# An acid among methionines: an antibody on a response regulator domain

One aspartate gives this site its character. It sits on a helix beside a cluster of methionines, so a binder has to satisfy a negative charge and a greasy surface at once. The target is a Response regulatory domain-containing protein, and the binder is an antibody Fv with a heavy and a light chain. All structures and all gains, losses and ties described here are computed estimates, not measurements.

Target sequence: MTATGLSGRSVFLVEDEVMIRMMVADMLEELGYRVAAEAGDINEAMRLAQSTEFDLAILDVNVNGKVISPVADVIMAKGCPFIFATGYGSSGLPEQYRDRPALQKPFQLDALSRTIEAALRGG

Starting antibody, heavy then light chain: VH: EVKLVESGGGLVKPGGSLKLSCAASGFNFSSKAMSWVRQTPEKRLEWVATISASGNSIYSLDSVKGRFTFFRDNARNTLYLQMSSLRSEDTAMYFCSRAENYIYTDYWGQGTLVTVSS VL: DVLMTQTPLSLPVGLGDQASISCRSSQSLVSSDGFTFLEWYLQKPGQSPKLLIYKVSDRYSGVPDRFSGSGSGTDFTLKISRVEAEDLGVYYCFQIHKNSATFGGGTKLEIK

Computed backbone of the complex, before any changes:
């Protein structure tokens, strides 16, 4: 069974490493998602989280040395699903979000796809 | 065989505009990120921009933001650079290059010369 | 922005000699993933740059094994174990880290 037919769903992407951010955006488009917005720092991410409509967010846990929690709080308040990208597994997640789906960097296309599908389905 | 051919360079006065093209062949252009790199008369290399395979994500040098527009036509296998508000410091040989999975750039064209002079 | 400083600016060598070129960054280039996007290019006269090394130490396809890259953090080195005439030209290091993508100023490898 494939849920990759979730094409047209839009994604907000936050990642401070420009080459990684561009690579992930290409992966998302290859999977049939649309990238609604991209951010490379906390202030940009906060602004776009508030002003942009999206179906899912992918959040790097640490953005230029700052924890992503304030941005995640805004997205949570909107009722929008989100997943984390981290170099440290689940123990690197903010404590209030330890139960959220997470991708360990570096990740590949199939891991990205499965994690998004799980986050969108709840299961 | 991968081939990248730049064109559209020339002599232009400060404040002027030029549109550069890079014709690509020998690979699946629509699946590859592409870059512009320029080399000044002093032989310094400057990375100008990278554009994603779809054309929807662009990273560029801060000094050209607002003056240079980067886009691609995947149906025509062509990369574009629209330059405006040109300055003397934009004088350079402009290369296009292919970005392999954002890890490295492996093919470069021969370049097209842009000279901004009164 | 990350400043990349290459030394020396000019490196005269005899054919068959070992050559060593240094590149130093103004800040650490290690990403949160442990990757370092540090590359070395050679530009011969009248030609466009050619990729030699990527990810600090990985040789690009077709690059002779006399070329080796090493380093970490802020200090990186390109070595040529036995210089040949075809190795002459200008060498550039290049990095991408965060939102900064910069070349070093170049090192001219030339005959003594």
């Amino acid at each position: 069974m494939t849920a990759t037919g979730l094409s047209g769903r839009s994604v907000f992407l936050v990642e401070d490493e420009v080459m990684i951010r561009m690579m992930v955006a290409d992966m998302l488009e290859e999977l049939g998602y649309r990238v609604a917005a991209e951010a490379g720092d906390i202030n940009e991410a906060m602004r776009l989280a508030q002003s942009t409509e999206f179906d899912l967010a992918i959040l790097d846990v640490n953005v230029n040395g700052k924890v992503i929690s304030p941005v995640a709080d805004v997205i949570m308040a909107k009722g929008c699903p989100f997943i984390f990208a981290t170099g440290y597994g689940s123990s690197g997640l903010p404590e209030q979000y330890r139960d959220r789906p997470a991708l360990q960097k570096p990740f590949q296309l199939d891991a990205l796809s499965r994690t998004i599908e799980a986050a969108l389905r709840g299961g | 065989e991968v081939k990248l051919v730049e064109s559209g360079g020339g002599l232009v006065k400060p404040g002027g505009s030029l549109k550069l093209s890079c014709a690509a062949s020998g690979f699946n252009f629509s699946s590859k990120a592409m870059s512009w790199v320029r080399q000044t008369p002093e032989k310094r290399l400057e990375w100008v921009a990278t554009i994603s395979a779809s054309g929807n994500s662009i990273y560029s040098l801060d000094s050209v933001k607002g003056r240079f527009t980067f886009f691609r036509d995947n149906a025509r296998n062509t990369l574009y650079l629209q330059m405006s508000s040109l300055r003397s410091e934009d004088t350079a040989m402009y290369f296009c290059s292919r970005a392999e999975n954002y890890i490295y750039t492996d093919y470069w064209g021969q370049g097209t010369l842009v000279t901004v002079s009164s | 922005d990350v400043l990349m400083t290459q030394t020396p600016l000019s490196l005269p060598v005899g054919l068959g000699d070992q050559a060593s070129i240094s590149c130093r960054s103004s800040q650490s280039l290690v990403s949160s993933d442990g990757f370092t996007f540090l590359e070395w290019y050679l530009q011969k006269p009248g030609q466009s740059p050619k990729l030699l090394i990527y990810k600090v130490s990985d040789r690009y396809s077709g690059v002779p094994d006399r070329f080796s890259g090493s380093g970490s953090g802020t200090d990186f080195t390109l070595k040529i174990s036995r210089v040949e005439a075809e190795d002459l030209g200008v060498y550039y290091c290049f990095q991408i880290h965060k939102n900064s993508a910069t070349f070093g100023g170049g090192t001219k490898l030339e005959i003594k």

Numbering runs sequentially along each chain. The aspartate is target D26, and its neighbors are M19, M22 and M23. Acids E29 and E30 lie further along the helix, with E38 on a nearby strand. On the other side are D16, E17 and the loop residues K105 and P106.

In the starting model, heavy Y102 packs on the three methionines and hydrogen-bonds to D26. Heavy S54 and N56 hydrogen-bond to E29, and S57 to E38. Light K98 forms salt bridges with D16 and E17, light D33 pairs with K105, and light I96 packs on M19. This antibody is the first reference. Each variant is compared with the current reference and replaces it only if it is predicted to be better.

## Light chain, I to G at position 96

Does I to G at position 96 compromise predicted recognition of the target?

Yes, predicted recognition is compromised, and the reference stays. I96 packs on target M19, while G96 hardly reaches it. Light K98 also loses its salt bridge with D16 and its backbone hydrogen bond to E17. Glycine probably has too little bulk to cover the methionine.

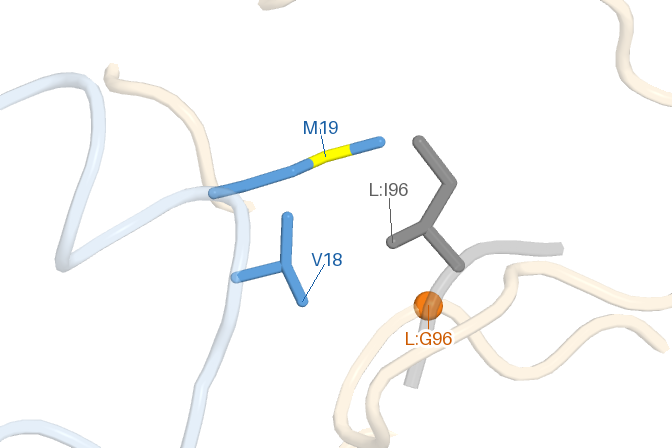
Close-up of light-chain I to G at position 96 near target V18 and M19, with the old side chain gray, the new one orange and the target's residues blue. These views use one predicted model apiece and draw its polar contacts as dashes; the text counts only contacts that most of the models share.

## Heavy chain, S to T at position 31 and I to T at position 58

May I ask you to tell me whether this double variant is predicted to bind less or more avidly than the reference?

Equally avidly, by prediction, so the reference stays. Position 31 has no steady target contact with either residue, and position 58 only grazes M22 both before and after. Little changes at the interface, which probably explains the tie.

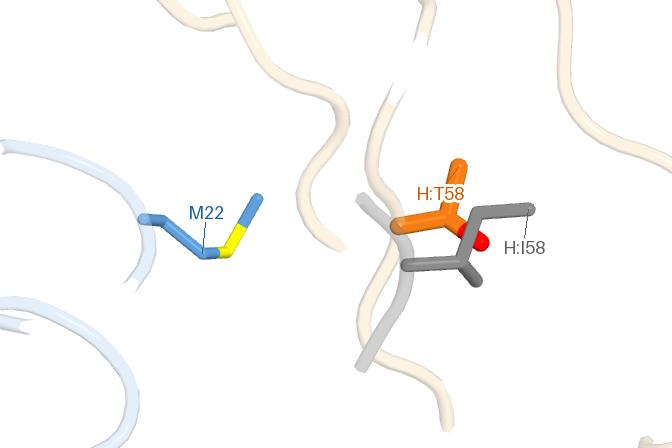
Close-up of heavy-chain I to T at position 58 near target M22.

## Heavy chain, I to L at position 58 and Y to R at position 102

Do these two edits make the antibody a weaker binder in the model?

Yes, weaker, and neither edit is kept. L58 touches M22 as lightly as I58 did. R102 makes a salt bridge with D26 but packs only on M23, giving up Y102's contacts with M19 and M22. The charge pair may not repay that lost packing, though the edits are not separated here.

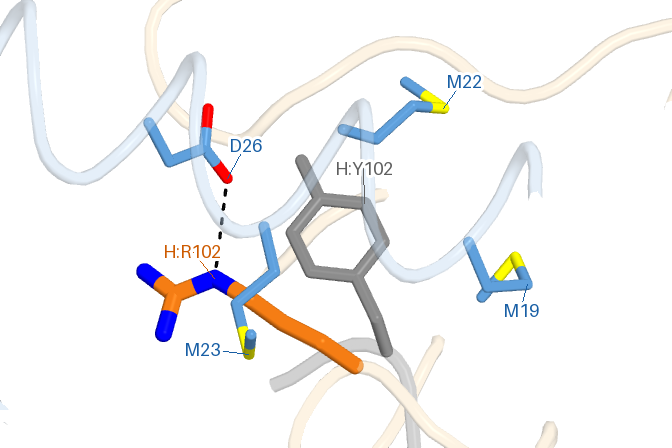
Close-up of heavy-chain Y to R at position 102 near target M19, M22, M23 and D26.

## Light chain, D to R at position 33

Is the D to R variant at position 33 predicted to strengthen or weaken binding to the target?

Neither; predicted binding stays about the same, and the reference keeps D33. That aspartate packs on K105 and forms a salt bridge with it. R33 places a like charge near K105, yet packs on both I20 and K105. The added packing may offset the lost charge pair.

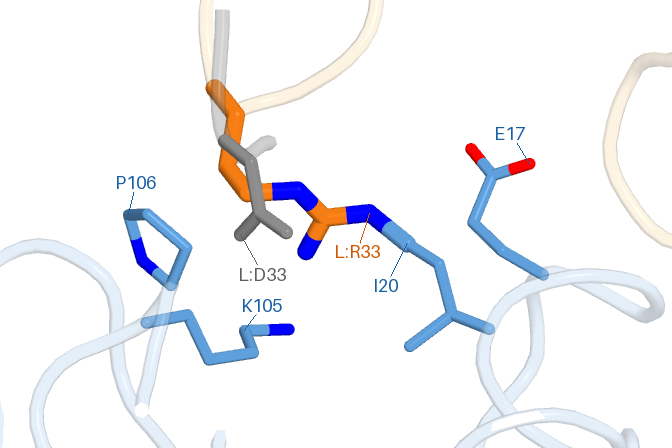
Close-up of light-chain D to R at position 33 near target E17, I20, K105 and P106.

## Heavy chain, Y to K at position 102

Does Y to K at position 102 compromise predicted recognition?

Yes, it is compromised, and Y102 stays in the reference. This time the position changes alone. Y102 packs on M19, M22, M23 and D26 and hydrogen-bonds to D26; K102 has no steady target contact at all. Lysine's positive charge suits an acid in principle, but it lacks the aromatic ring that covers the methionines.

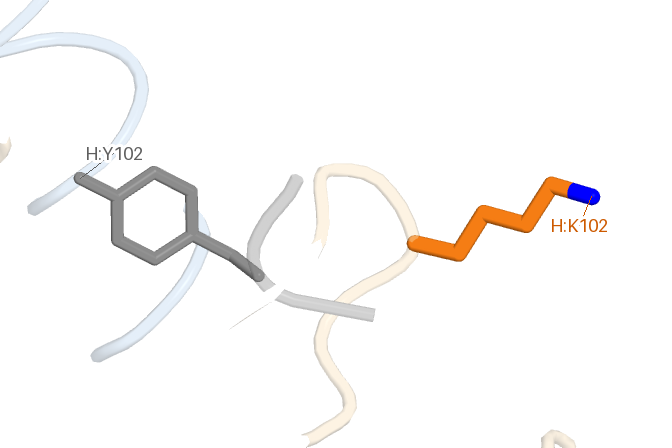
Close-up of heavy-chain Y to K at position 102, with the old binder laid onto the new pose and no target residue close enough to be drawn.

## Heavy chain, A to R at position 53 and A to I at position 99

May I ask you to tell me whether this double variant is predicted to bind less or more avidly than the reference?

More avidly, by prediction, so both edits are carried forward into a new reference. A53 only grazes D26. R53 packs on it, forms salt bridges with D26 and E30, and adds a hydrogen bond from its own backbone to D26. A99 has no steady contact, whereas I99 packs on M19, as light F37 now does too. Opposite charge and added greasy surface both plausibly help, but the edits arrive together and their shares are unknown.

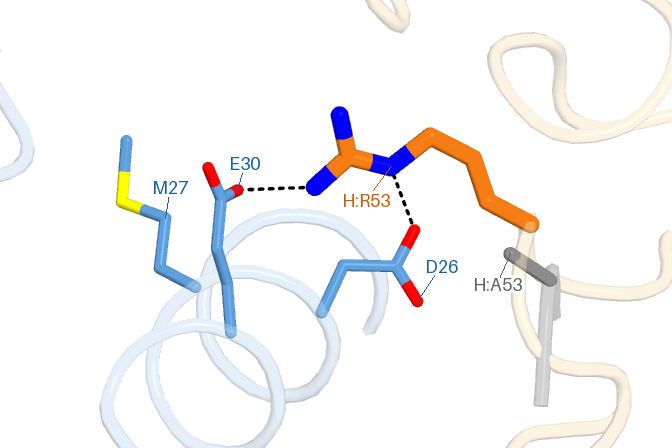
Close-up of heavy-chain A to R at position 53 near target D26, M27 and E30.

## Heavy chain, S to D at position 52

Does S to D at position 52 make this antibody a weaker binder in the model?

Yes, much weaker, and the reference keeps S52. That serine sits lightly against M22 and D26. D52 brings a second negative charge close to D26, and repulsion is the likely problem. Light D33 gains a salt bridge with K105 and light F37 packs on I20, but these gains do not rescue the prediction.

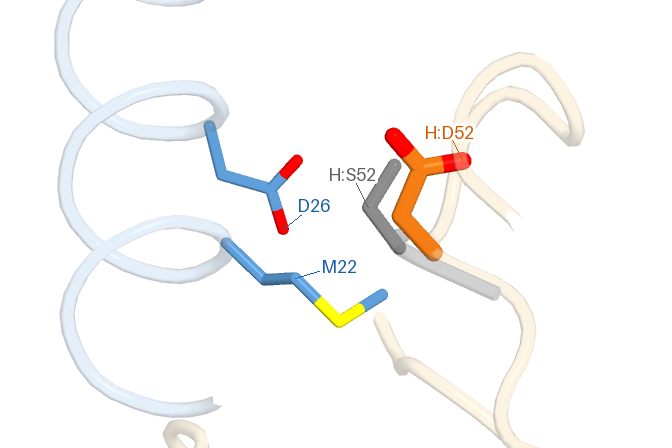
Close-up of heavy-chain S to D at position 52 near target M22 and D26.

## Heavy chain, S to W at position 57; light chain, I to E at position 96

Is this double variant predicted to strengthen or weaken binding to the target?

Neither; predicted binding stays about the same, and both edits are dropped. S57 hydrogen-bonds to E38. W57 packs on A25, E29, V35 and E38 and hydrogen-bonds to E29 instead. Light E96 still packs on M19, as I96 does, though light F37 loses its own contact there. Gains and losses may cancel, and the pair cannot be untangled.

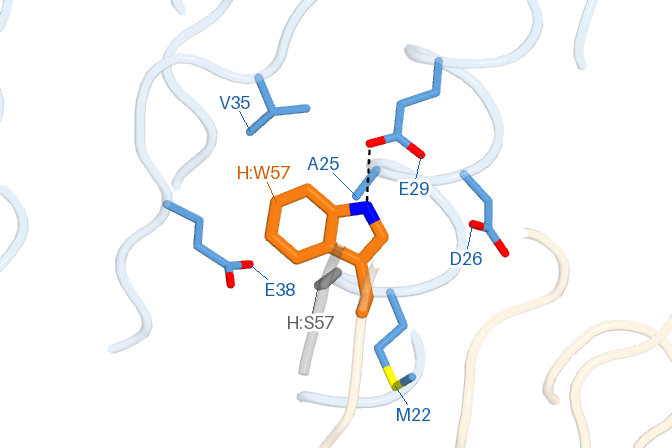
Close-up of heavy-chain S to W at position 57 near target M22, A25, D26, E29, V35 and E38.

## Heavy chain, S to Y at position 57

Does S to Y at position 57 compromise predicted recognition?

No, predicted recognition is unaffected, and S57 remains. Y57 packs on M22, A25, D26 and E29 and hydrogen-bonds to E29, replacing the bond to E38. However, the whole pose shifts: heavy R53 loses its packing and salt bridge with D26, and S54 its hydrogen bond to E29. The new aromatic packing may only pay for those losses.

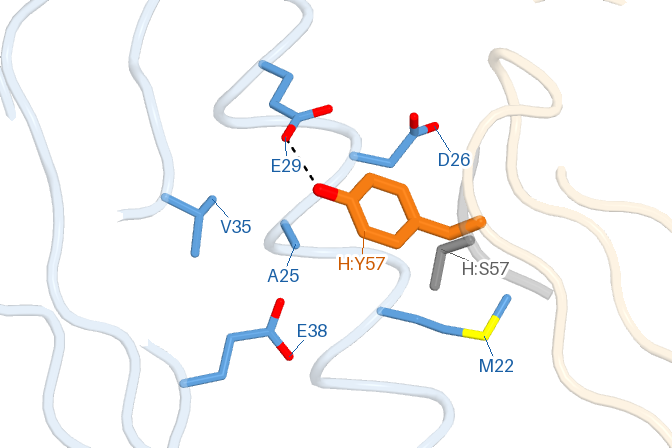
Close-up of heavy-chain S to Y at position 57 near target M22, A25, D26, E29, V35 and E38, with the old binder laid onto the new pose.

## Heavy chain, Y to F at position 59; light chain, S to G at position 31

May I ask you to tell me whether this double variant is predicted to bind less or more avidly than the reference?

Equally avidly, by prediction, and the reference is unchanged. F59 packs on V18 just as Y59 does. Light S31 packs on E17, and G31 hardly meets it. The ring at position 59 probably matters more than its hydroxyl, which has no recorded bond to the target.

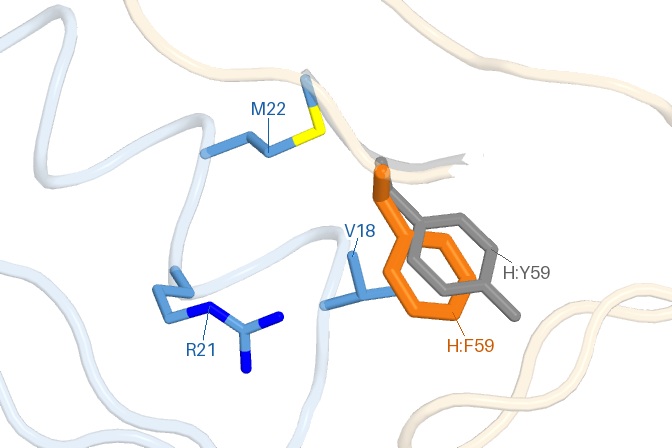
Close-up of heavy-chain Y to F at position 59 near target V18, R21 and M22.

## Light chain, S to H at position 31 and N to Y at position 99

Do these two edits make the antibody a weaker binder in the model?

Yes, weaker, so neither is kept. H31 still packs on E17, as S31 does. Y99 packs on V18 but gives up N99's hydrogen bond to R21, and light F37 loses its contact with M19. The contacts do not settle which change is responsible.

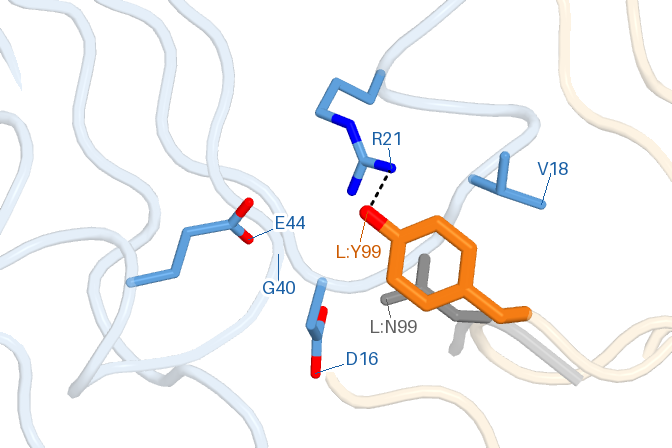
Close-up of light-chain N to Y at position 99 near target D16, V18, R21, G40 and E44.

## Heavy chain, Y to H at position 102

Is the Y to H variant at position 102 predicted to strengthen or weaken binding to the target?

It is predicted to weaken it, and Y102 stays. H102 keeps the packing on M23 and D26, and the hydrogen bond to D26 as well. Contact with M19 and M22 disappears. The smaller ring probably covers less of the methionine cluster.

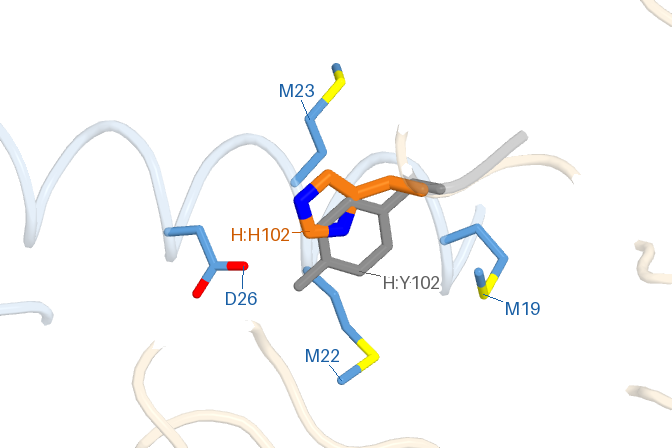
Close-up of heavy-chain Y to H at position 102 near target M19, M22, M23 and D26.

## Heavy chain, T to Y at position 50; light chain, D to W at position 33

Do these two edits compromise predicted recognition?

No, predicted recognition is unaffected, and the reference stays. Y50 packs on M19 as well as M22, where T50 meets only M22. Light W33 spreads over I20, M23, K105, P106 and F107, where D33 packs on K105 alone. Meanwhile, heavy R53 loses its backbone hydrogen bond to D26, which may offset some of the extra packing.

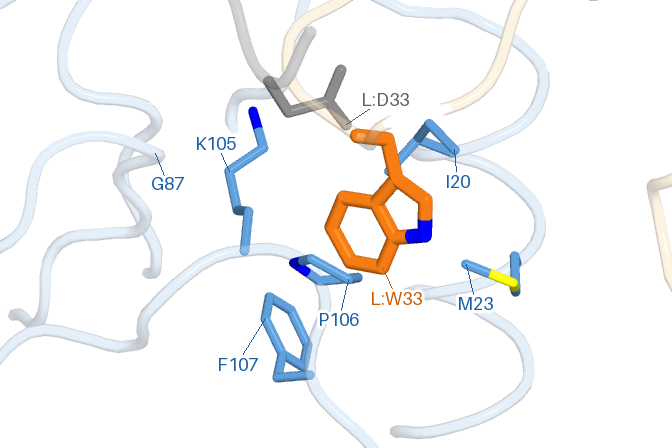
Close-up of light-chain D to W at position 33 near target I20, M23, G87, K105, P106 and F107.

## Light chain, A to F at position 101

May I ask you to tell me whether the A to F variant at position 101 is predicted to bind less or more avidly than the reference?

More avidly, by prediction, and F101 joins the reference. A101 has no steady target contact, while F101 packs on V18 and M19. Light S31 loses its packing on E17 and N99 its hydrogen bond to R21, yet the prediction still improves. A large aromatic side chain plausibly suits this greasy patch.

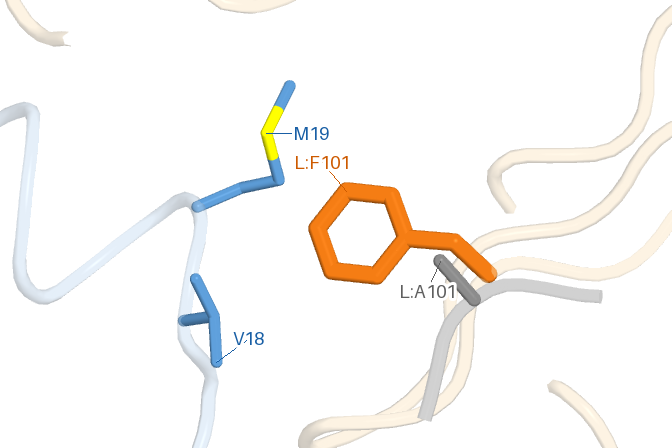
Close-up of light-chain A to F at position 101 near target V18 and M19.

## Heavy chain, S to R at position 57 and T to S at position 105

Do these two edits make the antibody a weaker binder in the model?

No, predicted binding is unchanged, and the reference stays. R57 forms salt bridges with E29 and E38 and packs on A25 and E38. Position 105 has no steady contact either way. Nearby, R53 loses its backbone hydrogen bond to D26, S54 its bond to E29, and N56 its packing on E29. These losses may cancel the new charge pairs.

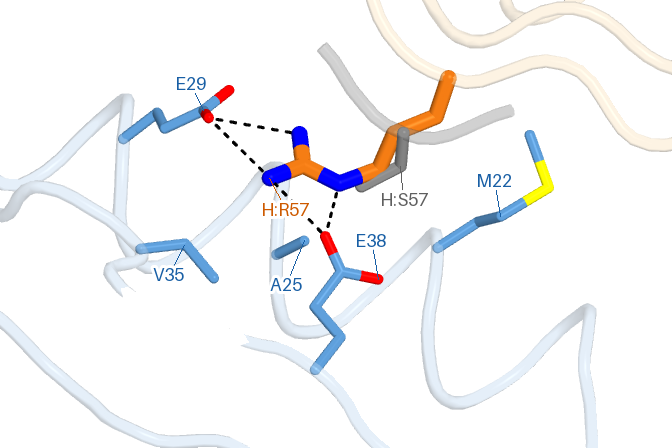
Close-up of heavy-chain S to R at position 57 near target M22, A25, E29, V35 and E38.

## Heavy chain, Y to D at position 102

Is the Y to D variant at position 102 predicted to strengthen or weaken binding to the target?

It is predicted to weaken it greatly, so Y102 stays. D102 packs only on M23, losing the other methionines and the hydrogen bond to D26. Heavy S54 gains a hydrogen bond to D26, but light F37 loses M19. A small acid offers little greasy surface and probably also repels D26.

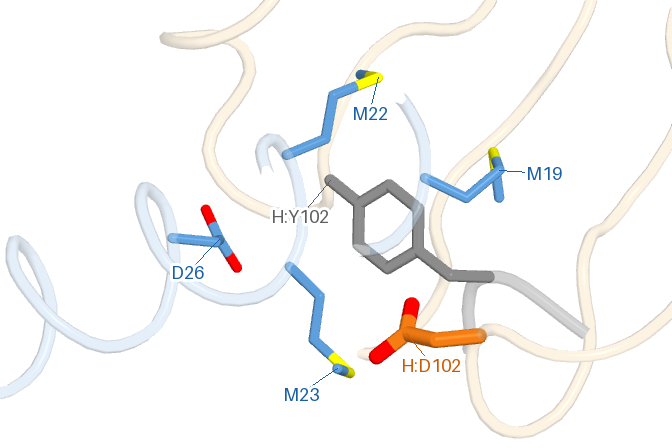
Close-up of heavy-chain Y to D at position 102 near target M19, M22, M23 and D26.

## Light chain, Y to F at position 60 and N to D at position 99

Do these two edits compromise predicted recognition?

No, predicted recognition is unaffected, and the reference stands. Position 60 has no steady target contact with either residue. N99 and D99 both lie only lightly against D16 and V18. With so little contact at stake, a tie is unsurprising.

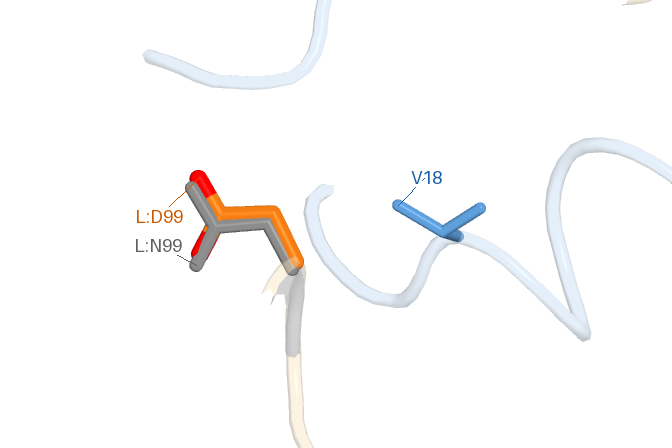
Close-up of light-chain N to D at position 99 near target V18.

## The best design

The overall best carries heavy R53 and I99 and light F101. It is predicted to be far better than the starting antibody, and its modelled interface is confident.

Best design, heavy then light chain: VH: EVKLVESGGGLVKPGGSLKLSCAASGFNFSSKAMSWVRQTPEKRLEWVATISRSGNSIYSLDSVKGRFTFFRDNARNTLYLQMSSLRSEDTAMYFCSRIENYIYTDYWGQGTLVTVSS VL: DVLMTQTPLSLPVGLGDQASISCRSSQSLVSSDGFTFLEWYLQKPGQSPKLLIYKVSDRYSGVPDRFSGSGSGTDFTLKISRVEAEDLGVYYCFQIHKNSFTFGGGTKLEIK

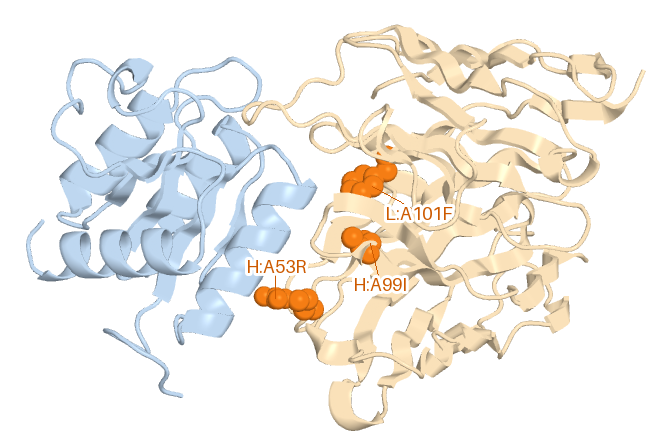
The whole final complex, with the target pale blue, the binder pale orange and the side chains that differ from the start shown as orange spheres.

## What this target wants from a binder

The predictions favor a broad aromatic residue at heavy position 102, over the methionines and beside D26. Tyrosine outdoes lysine, histidine and aspartate there, and arginine too, though arginine was tried alongside another edit. A polar or charged contact with D26 does not seem enough without packing on M19 and M22.

Around V18 and M19, greasy bulk is favored. Phenylalanine at light 101 helps by itself. At light 96, glycine is unfavorable, while glutamate, which still reaches M19, is tolerated in a paired variant.

Near D26 and E30, arginine at heavy 53 looks favorable, with isoleucine at heavy 99 sharing any credit. Avoid adding acids close to D26: aspartate at heavy 52 or 102 is predicted to be much worse.

Other positions are more forgiving. Heavy 57 accepts tyrosine, and in paired variants tryptophan or arginine, without predicted gain. Light 33 tolerates arginine, and tryptophan in a pair. Light K98 pairs with D16 and E17 in the best model; it was never varied, so keeping it is sensible but untested. New contacts are worth pursuing only if they leave the existing ones in place.